# Side-chain replacements in a minibinder against a peroxiredoxin

The target is a thioredoxin-dependent peroxiredoxin from Bacteroidota.

Target sequence: MNIKVGEKLPEFELPNEKEEFVSNNSLLGSKYVLFFYPKDDSPGCTKEACSIRDNFRDIKKRGYKIFGVSPDKSKKHQKFIDKYEFQYSLLADTEKKMIMDFGLWGPKKFMGREITGVYRTTVIVDENGVVSSIIKKVVTKSHGEQILAELDAIEADSASVS

Starting binder sequence: GPLRTYRRGLRRFLAAKREIFPDGDDPELERTFEEIFQNIINELFNGEISDDQADQKVTEQIEFFAENF

This is the structural model for those sequences.
Amino acid sequence: MNIKVGEKLPEFELPNEKEEFVSNNSLLGSKYVLFFYPKDDSPGCTKEACSIRDNFRDIKKRGYKIFGVSPDKSKKHQKFIDKYEFQYSLLADTEKKMIMDFGLWGPKKFMGREITGVYRTTVIVDENGVVSSIIKKVVTKSHGEQILAELDAIEADSASVS
Amino acid sequence: GPLRTYRRGLRRFLAAKREIFPDGDDPELERTFEEIFQNIINELFNGEISDDQADQKVTEQIEFFAENF
């Protein structure tokens, strides 16, 4: 993994589901959540995205934008959003450049095999483009709640600095 | 028996395959998923694992792929 809490993210610039480009520069001044997942409309990814959808209002109230990231094309992202009524955007990393630059592409071992894919990971970023937190152990069906708990921890740490 | 366990596992495997690989956009990963199932079935019929162990391995395979892909 090539990202660390307290450091700026690697540069990225990707189209969303409407083919509108989103980048580090375009997001400066905004807090945001990036959740990396393997594939649109797969069982685990659907649980994760729906959990975030069900908690969207609370995350937005904390001042955070939300972006999902996968290798799927913008058109497939739009279908996924329409099917499940997501209120947030999905970024199309079709060349896996962002995923690889973040160090989120790699092997998983299963039954004596090495199977390569996206590491399901969530990154919380402050308004200066600096990583506030990284969630490595994603619980798909309750991931929205995981994010809110992490936001509580970030805010508690900020309040105790004096 | 092994034959009934195989038939149950095959139904579960085919249903999961349709759900995990609906688009056919990753044929190499789909082939890997198929090969793992075939290895479990070979172990069952070779007497290397029990019916219950085969059922559990099929469950583990389906859950791993659903979560990770």
């Amino acid at each position: 993994m090539n990202i660390k809490v307290g450091e700026k993210l690697p540069e990225f610039e990707l189209p969303n589901e409407k083919e509108e480009f989103v980048s580090n520069n375009s997001l400066l001044g905004s807090k945001y959540v990036l959740f990396f997942y393997p594939k649109d409309d797969s069982p685990g990814c659907t649980k994760e995205a729906c959990s975030i959808r069900d908690n969207f209002r609370d995350i937005k109230k904390r001042g955070y934008k939300i972006f999902g990231v996968s290798p799927d094309k913008s058109k497939k992202h739009q279908k996924f959003i329409d099917k499940y009524e997501f209120q947030y955007s999905l970024l199309a990393d079709t060349e896996k450049k962002m995923i690889m630059d973040f160090g989120l592409w790699g092997p998983k071992k299963f039954m004596g095999r090495e199977i390569t894919g996206v590491y399901r990971t969530t990154v919380i970023v402050d308004e200066n483009g600096v990583v506030s937190s990284i969630i490595k152990k994603v619980v798909t069906k309750s991931h929205g709640e995981q994010i809110l708990a992490e936001l509580d921890a970030i805010e508690a740490d900020s309040a105790s600095v004096s | 028996g092994p034959l009934r366990t195989y038939r149950r596992g095959l139904r579960r495997f085919l249903a999961a395959k349709r759900e995990i690989f609906p688009d056919g956009d990753d044929p190499e990963l789909e082939r890997t998923f198929e090969e793992i199932f075939q290895n479990i079935i070979n172990e069952l019929f070779n007497g290397e694992i029990s019916d219950d162990q085969a059922d559990q391995k099929v469950t583990e395979q389906i859950e791993f792929f659903a979560e990770n892909f």

Every structure and binding outcome here is computed, and none is measured.

## F to E at position 21, P to D at position 22

The starting design is the first reference, and this mutant makes two of its residues acidic: F21 in helix 1 and P22 in the following loop, which both graze target K39. In the prediction, the change seems to hurt greatly, so the reference stays. The mutant cannot be placed reliably on the target, and losing such light contacts does not explain why.

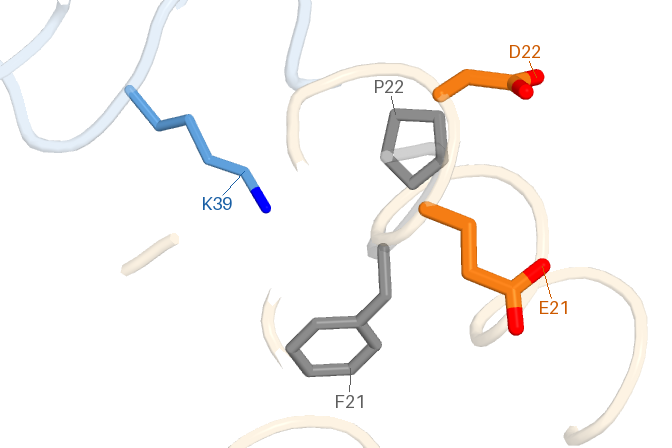
F to E at position 21 and P to D at position 22 near target K39, overlaid on the reference pose, with old side chains gray, new ones orange and target residues blue. These views use one predicted model apiece and draw its polar contacts as dashes; the text counts only contacts that most of the models share.

## E to F at position 60, Q to D at position 61

In binder helix 3, E60 brushes target F110 and M111, while Q61 rests against that same F110. With the reference as the baseline, the replacements lower predicted affinity and are dropped. No dependable bound arrangement emerges. One possible cost is bringing aspartate's charge beside a nonpolar ring.

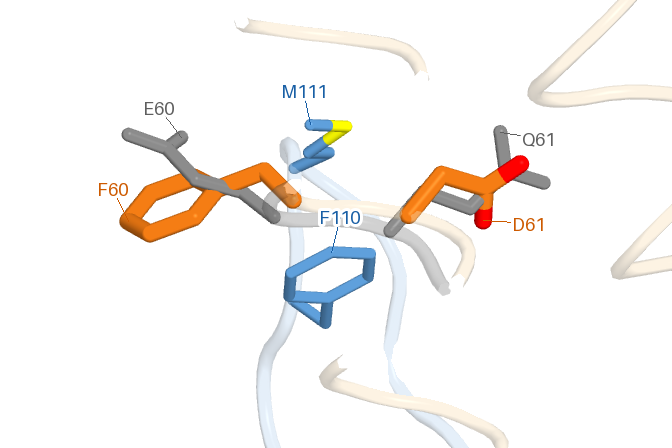
E to F at position 60 and Q to D at position 61, with target F110 and M111.

## I to F at position 40, N to W at position 68

Binder I40, in helix 2, just reaches target M111, and binder N68, in helix 3, lies against target K108 and hydrogen-bonds to it. Introducing the two aromatic residues brings a decline in predicted binding, and neither is kept.

F40 now presses on target M111, and W68 spreads over target K108, T116, G117 and Y119. However, the hydrogen bond disappears, as does the contact of binder A66 with target P43. The added packing apparently fails to repay these losses.

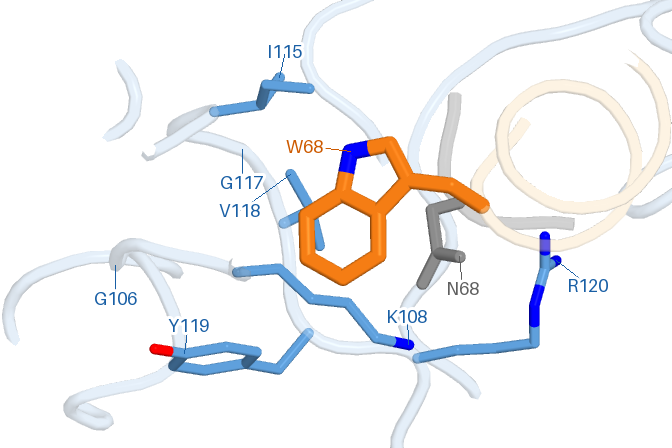
N to W at position 68, with target K108, G117 and Y119 among its neighbours.

## F to I at position 64, E to R at position 67

Both replacements fall in helix 3, where F64 leans on target K108 and F110, and E67 has a backbone hydrogen bond with target R120. The model estimates that the pair sharply diminishes binding, leaving the reference unchanged. The mutant's placement is uncertain. Losing the ring could be responsible, as could setting one arginine near another.

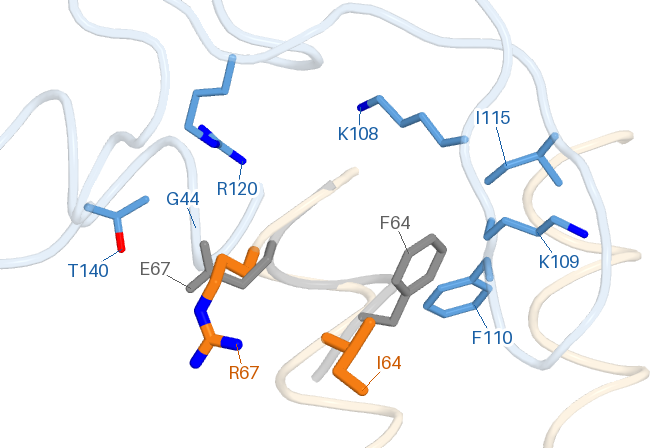
F to I at position 64 and E to R at position 67, with target K108, F110 and R120.

## E to F at position 19, I to R at position 36

Binder E19, in helix 1, contacts target P43, while binder I36, in helix 2, sits against target F110 and R113. With both replacements in place, the modelled binder appears to underperform the reference badly and is set aside. No reliable complex is obtained. Arginine plausibly suits neither the nonpolar ring nor the positive charge facing position 36, although F19 may contribute.

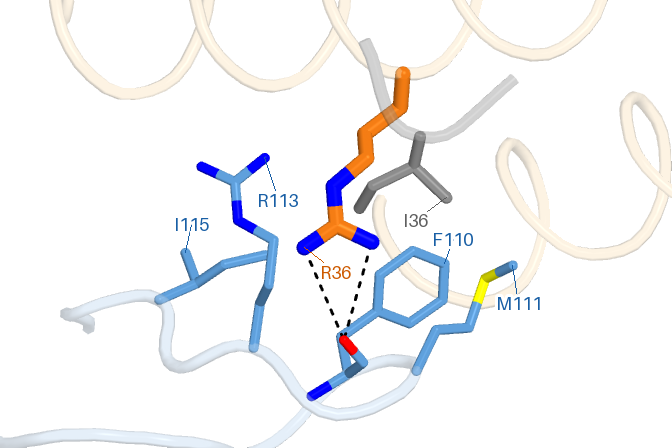
I to R at position 36, with target F110, M111, R113 and I115.

## I to D at position 36, F to R at position 64

This mutant puts charges in place of binder I36 and F64, which meet target F110 from different helices. The replacements probably leave the binder holding the target far less tightly, according to the prediction, and both are discarded. There is no trustworthy pose to inspect, but stripping hydrophobic cover from target F110 is a likely cause.

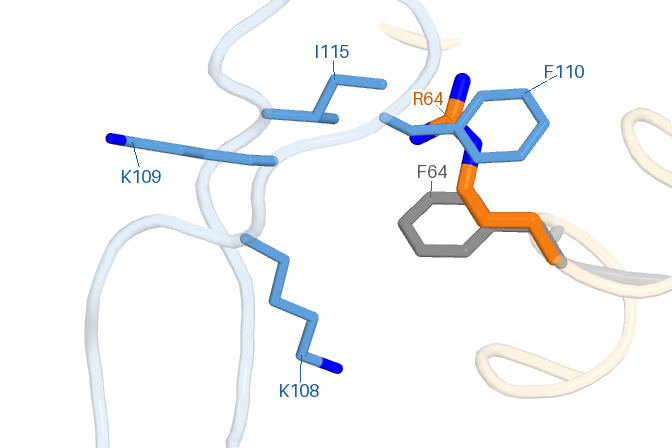
F to R at position 64, overlaid on the reference pose beside target K108 and F110.

## Q to E at position 61, F to L at position 69

Binder Q61 touches target F110, and the binder's terminal F69 lies on target I115 while making a backbone hydrogen bond with target S42. The change seems to hurt predicted binding severely, so the starting design remains the reference. The binding mode is unresolved. An acid at position 61 has again accompanied a decline, but loss of the terminal ring could matter as much.

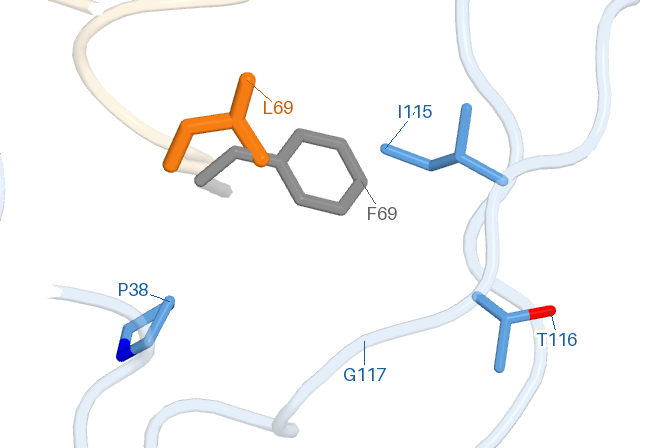
F to L at position 69, with target P38, I115, T116 and G117.

## D to E at position 25, N to E at position 68

In the binder's first loop, D25 forms salt bridges with target K39 and K76 and lies near the like-charged target D72. Binder N68 hydrogen-bonds to target K108. Relative to the reference, the two glutamates raise predicted affinity, and this mutant becomes the new reference.

E68 makes a salt bridge and a backbone hydrogen bond with target K108, while E25 keeps the bridge to target K76 and stays near target D72. Target K39 now pairs with binder D23 and D26 and loses its backbone hydrogen bond with binder I20. Binder E67 also gains a bridge to target K47. Broader charge pairing probably explains the gain, though neither replacement can be credited alone.

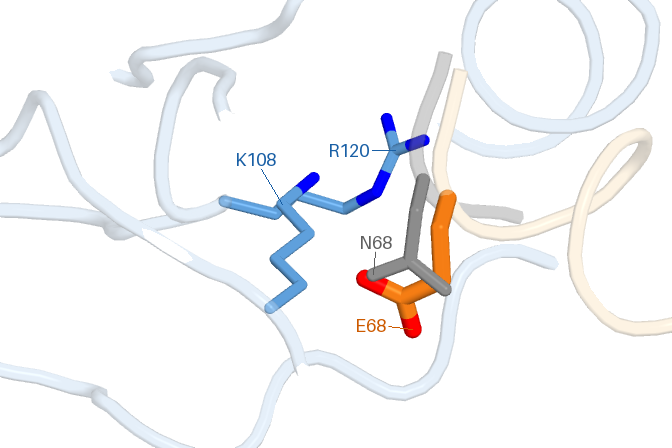
N to E at position 68, with target K108 and R120.

## D to Q at position 23, E to Y at position 68

Here two binder acids become neutral: loop residue D23, which bridges to target K39 and K76, and E68, the partner of target K108. Making these replacements yields a decline in computed binding, so both acids stay.

Q23 finds no lasting partner, and Y68 merely rests on target K108. Binder F64 gains packing against target K108 and I115, which seemingly cannot make up for the missing salt bridges.

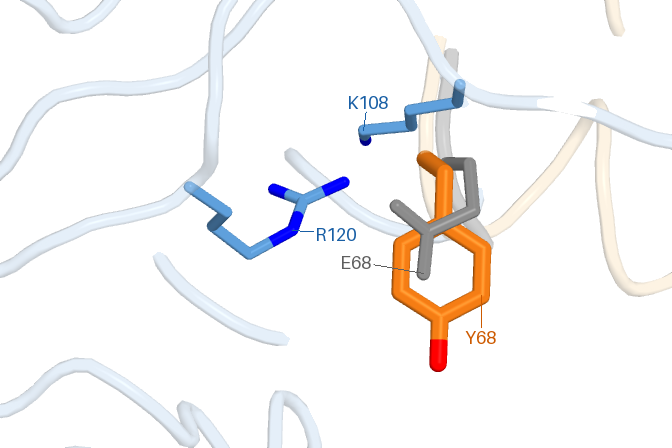
E to Y at position 68, with target K108 and R120.

## I to W at position 36, F to S at position 69

In the reference, binder I36 contacts target F110 and R113, and binder F69 contacts target K108 and I115. By the model's estimate, enlarging the first and shrinking the second diminishes binding, and the reference holds.

W36 keeps isoleucine's partners and adds target I115, whereas S69 only skims target P38 and K39. Packing around target I115 rearranges, with binder L29 and F64 arriving and binder T32 leaving. The lost terminal ring is a plausible cause, but tryptophan's bulk may also be unfavourable.

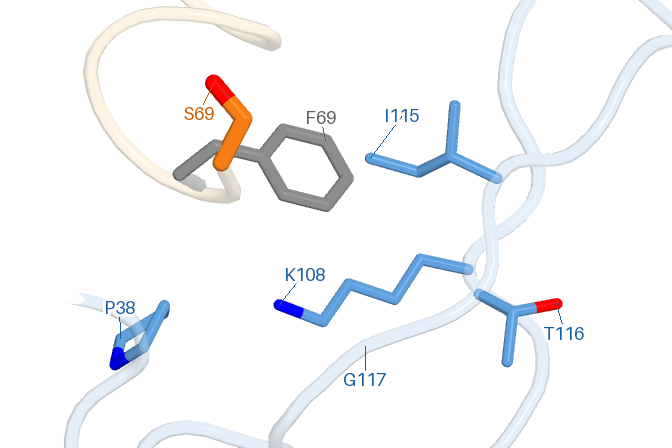
F to S at position 69, with target P38, K108 and I115.

## D to R at position 26

This single replacement reverses the charge of binder loop residue D26, which lies against target K39 and forms a salt bridge with it. With arginine in place, the binder appears to outbind the reference in the prediction, and R26 is carried forward.

R26 still rests on target K39 despite their like charges, and binder E25 regains its bridge to that lysine. The local contacts do not readily explain the gain. Perhaps arginine eases repulsion within an acid-rich loop and lets the remaining acids pair better.

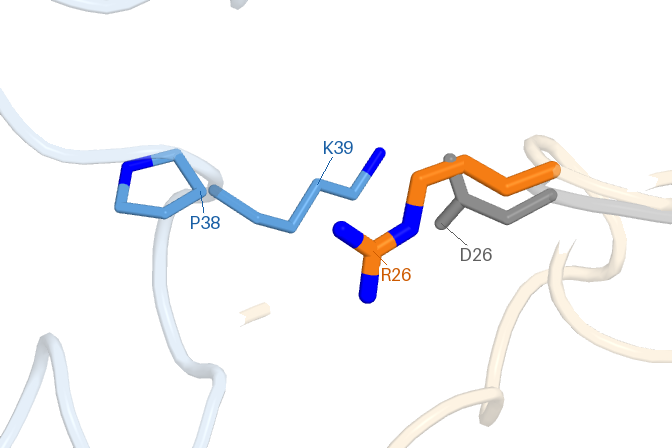
D to R at position 26, with target P38 and K39.

## P to K at position 22, T to E at position 32

Binder P22 has no persistent target contact in the reference, and binder T32, in helix 2, touches target I115. The replacements are expected to leave the binder gripping the target more tightly, and both enter the reference.

K22 lies against target D41, forming a salt bridge with it and a hydrogen bond to its backbone, although the positive target K83 is close. E32 trades the contact with target I115 for a bridge to target R113. Each new charge finds an opposite one, so either or both may account for the improvement.

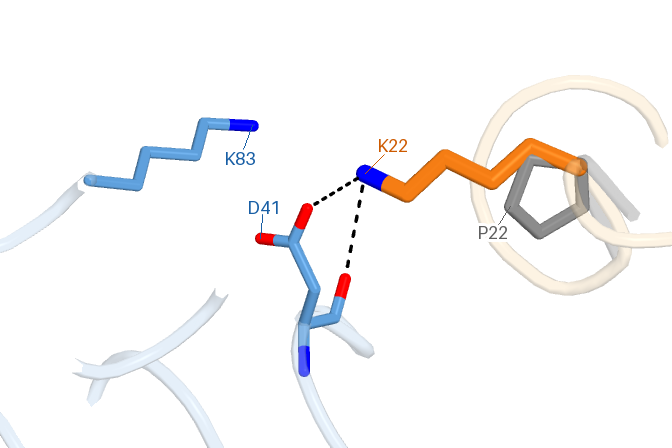
P to K at position 22, with target D41 and K83.

## E to F at position 25, E to Q at position 67

Binder E25 bridges to target K39 and K76. Binder E67 bridges to target K47, touches and hydrogen-bonds to target T140, and has a backbone hydrogen bond with target R120. As modelled, the change seems to hurt greatly, and it is not adopted.

F25 only leans on target K39, and Q67 retains just the backbone bond. Binder D23 also loses its bridges to target K39 and K76. This widespread loss of charge pairing probably outweighs gains such as a hydrogen bond from binder R26 to the backbone of target T116.

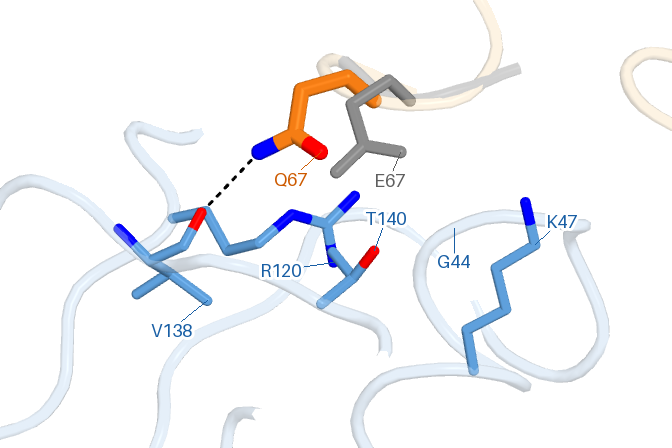
E to Q at position 67, with target K47, R120 and T140.

## E to I at position 35, Q to A at position 61

Binder E35, in helix 2, forms a salt bridge with target R113, and binder Q61 sits on target F110. Taking the reference as the baseline, the pair raises computed affinity, and the mutant takes its place.

I35 packs against target R113, and A61 maintains contact with target F110. Binder E32 still bridges to target R113 and now also touches target I115. The acid at position 35 may therefore have been dispensable, and alanine may suit the aromatic surface better than a polar residue, but the two effects are not separated.

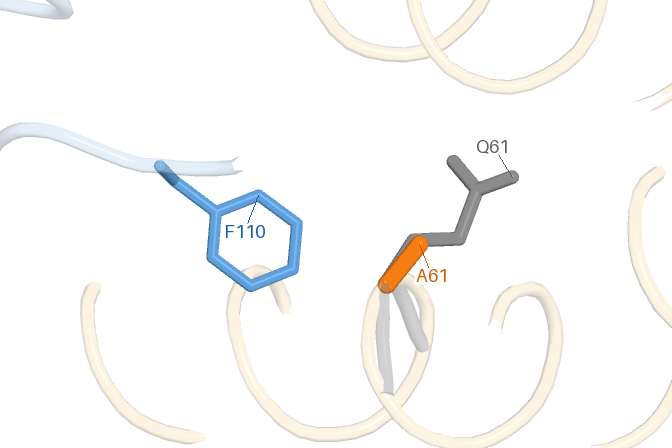
Q to A at position 61, with target F110.

## I to A at position 36

This mutant shortens binder I36, which lies against target F110 and R113. Introducing alanine gives a decline in predicted binding, so isoleucine is retained.

A36 scarcely reaches target F110, although binder F65 gains contact with that ring. The single replacement shows that this side chain matters in the model, probably by filling nonpolar space. The declines with arginine, aspartate and tryptophan, each in a double mutant, fit a preference for a medium-sized hydrophobic residue.

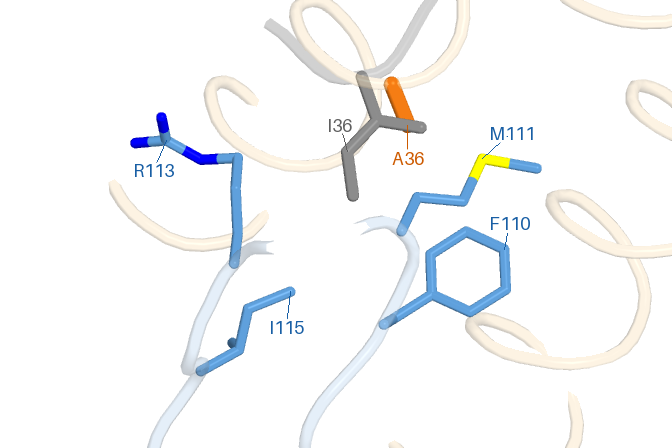
I to A at position 36, with target F110 and R113.

## E to D at position 32, E to Y at position 68

Binder E32 pairs with target R113 and touches target I115, while binder E68 holds target K108 through a salt bridge and a backbone hydrogen bond. The model estimates that the replacements diminish binding greatly, and the reference stands.

D32 preserves both contacts, but Y68 only grazes target P38, K108, V118 and R120. Further away, binder K22 loses its packing and hydrogen bond with target D41, and binder E25 its bridge to target K39. Tyrosine is the likelier cause, given the earlier decline with it, although it is never tested alone.

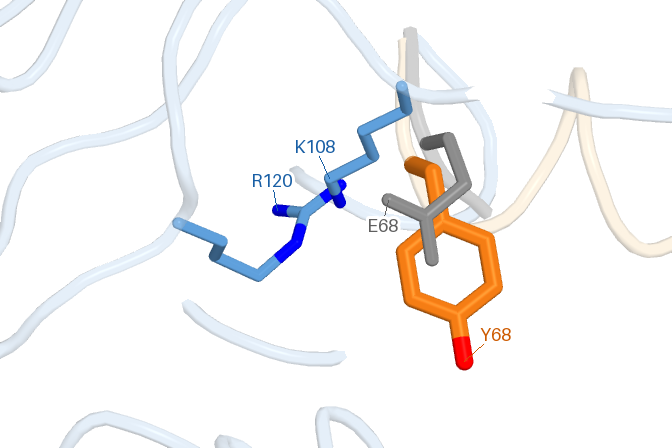
E to Y at position 68, beside target K108 and R120.

## The final design and what the target favours

The best design is the last reference, which carries K22, E25, R26, E32, I35, A61 and E68. It is predicted to bind far better than the starting design, with a confidently modelled interface.

Final binder sequence: GPLRTYRRGLRRFLAAKREIFKDGERPELEREFEIIFQNIINELFNGEISDDQADQKVTEAIEFFAEEF

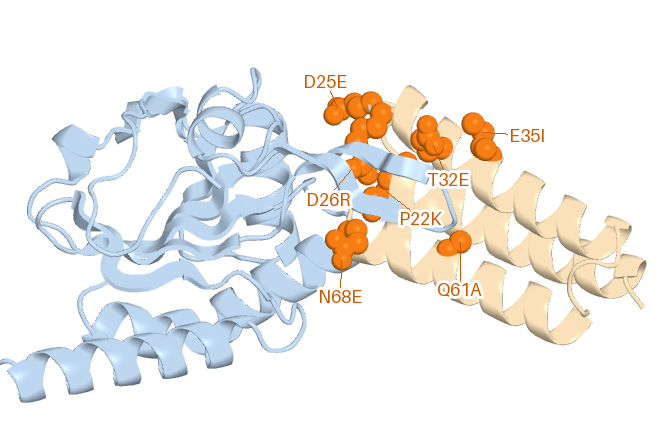
The whole final complex, with the target pale blue, the binder pale orange and side chains that differ from the start as orange spheres.

The predictions favour a binder that combines hydrophobic packing with charge pairing. The target surface formed by F110, M111, R113 and I115 is covered largely by nonpolar side chains: binder I35, I36, I40 and A61, with aromatic rings at positions 64, 65 and 69. Isoleucine at position 36 has the most direct support. Binder E19, I20 and A66 complete the packing at target P43.

Acids are favoured where the binder faces lysines, with positions 23 and 25 serving target K39 and K76, position 67 target K47, and position 68 target K108. Glutamate at position 32 complements target R113, and lysine at position 22 complements target D41. More acid is not always better, since arginine is preferred to aspartate at position 26.

The predictions disfavour charges at binder positions 36, 61 and 64, removal of the rings at 64 and 69, loss of the paired acids at 23, 25 and 67, and aromatic residues at 68. Because these lessons come from double mutants, each is a tendency in the predictions whose individual contribution remains uncertain.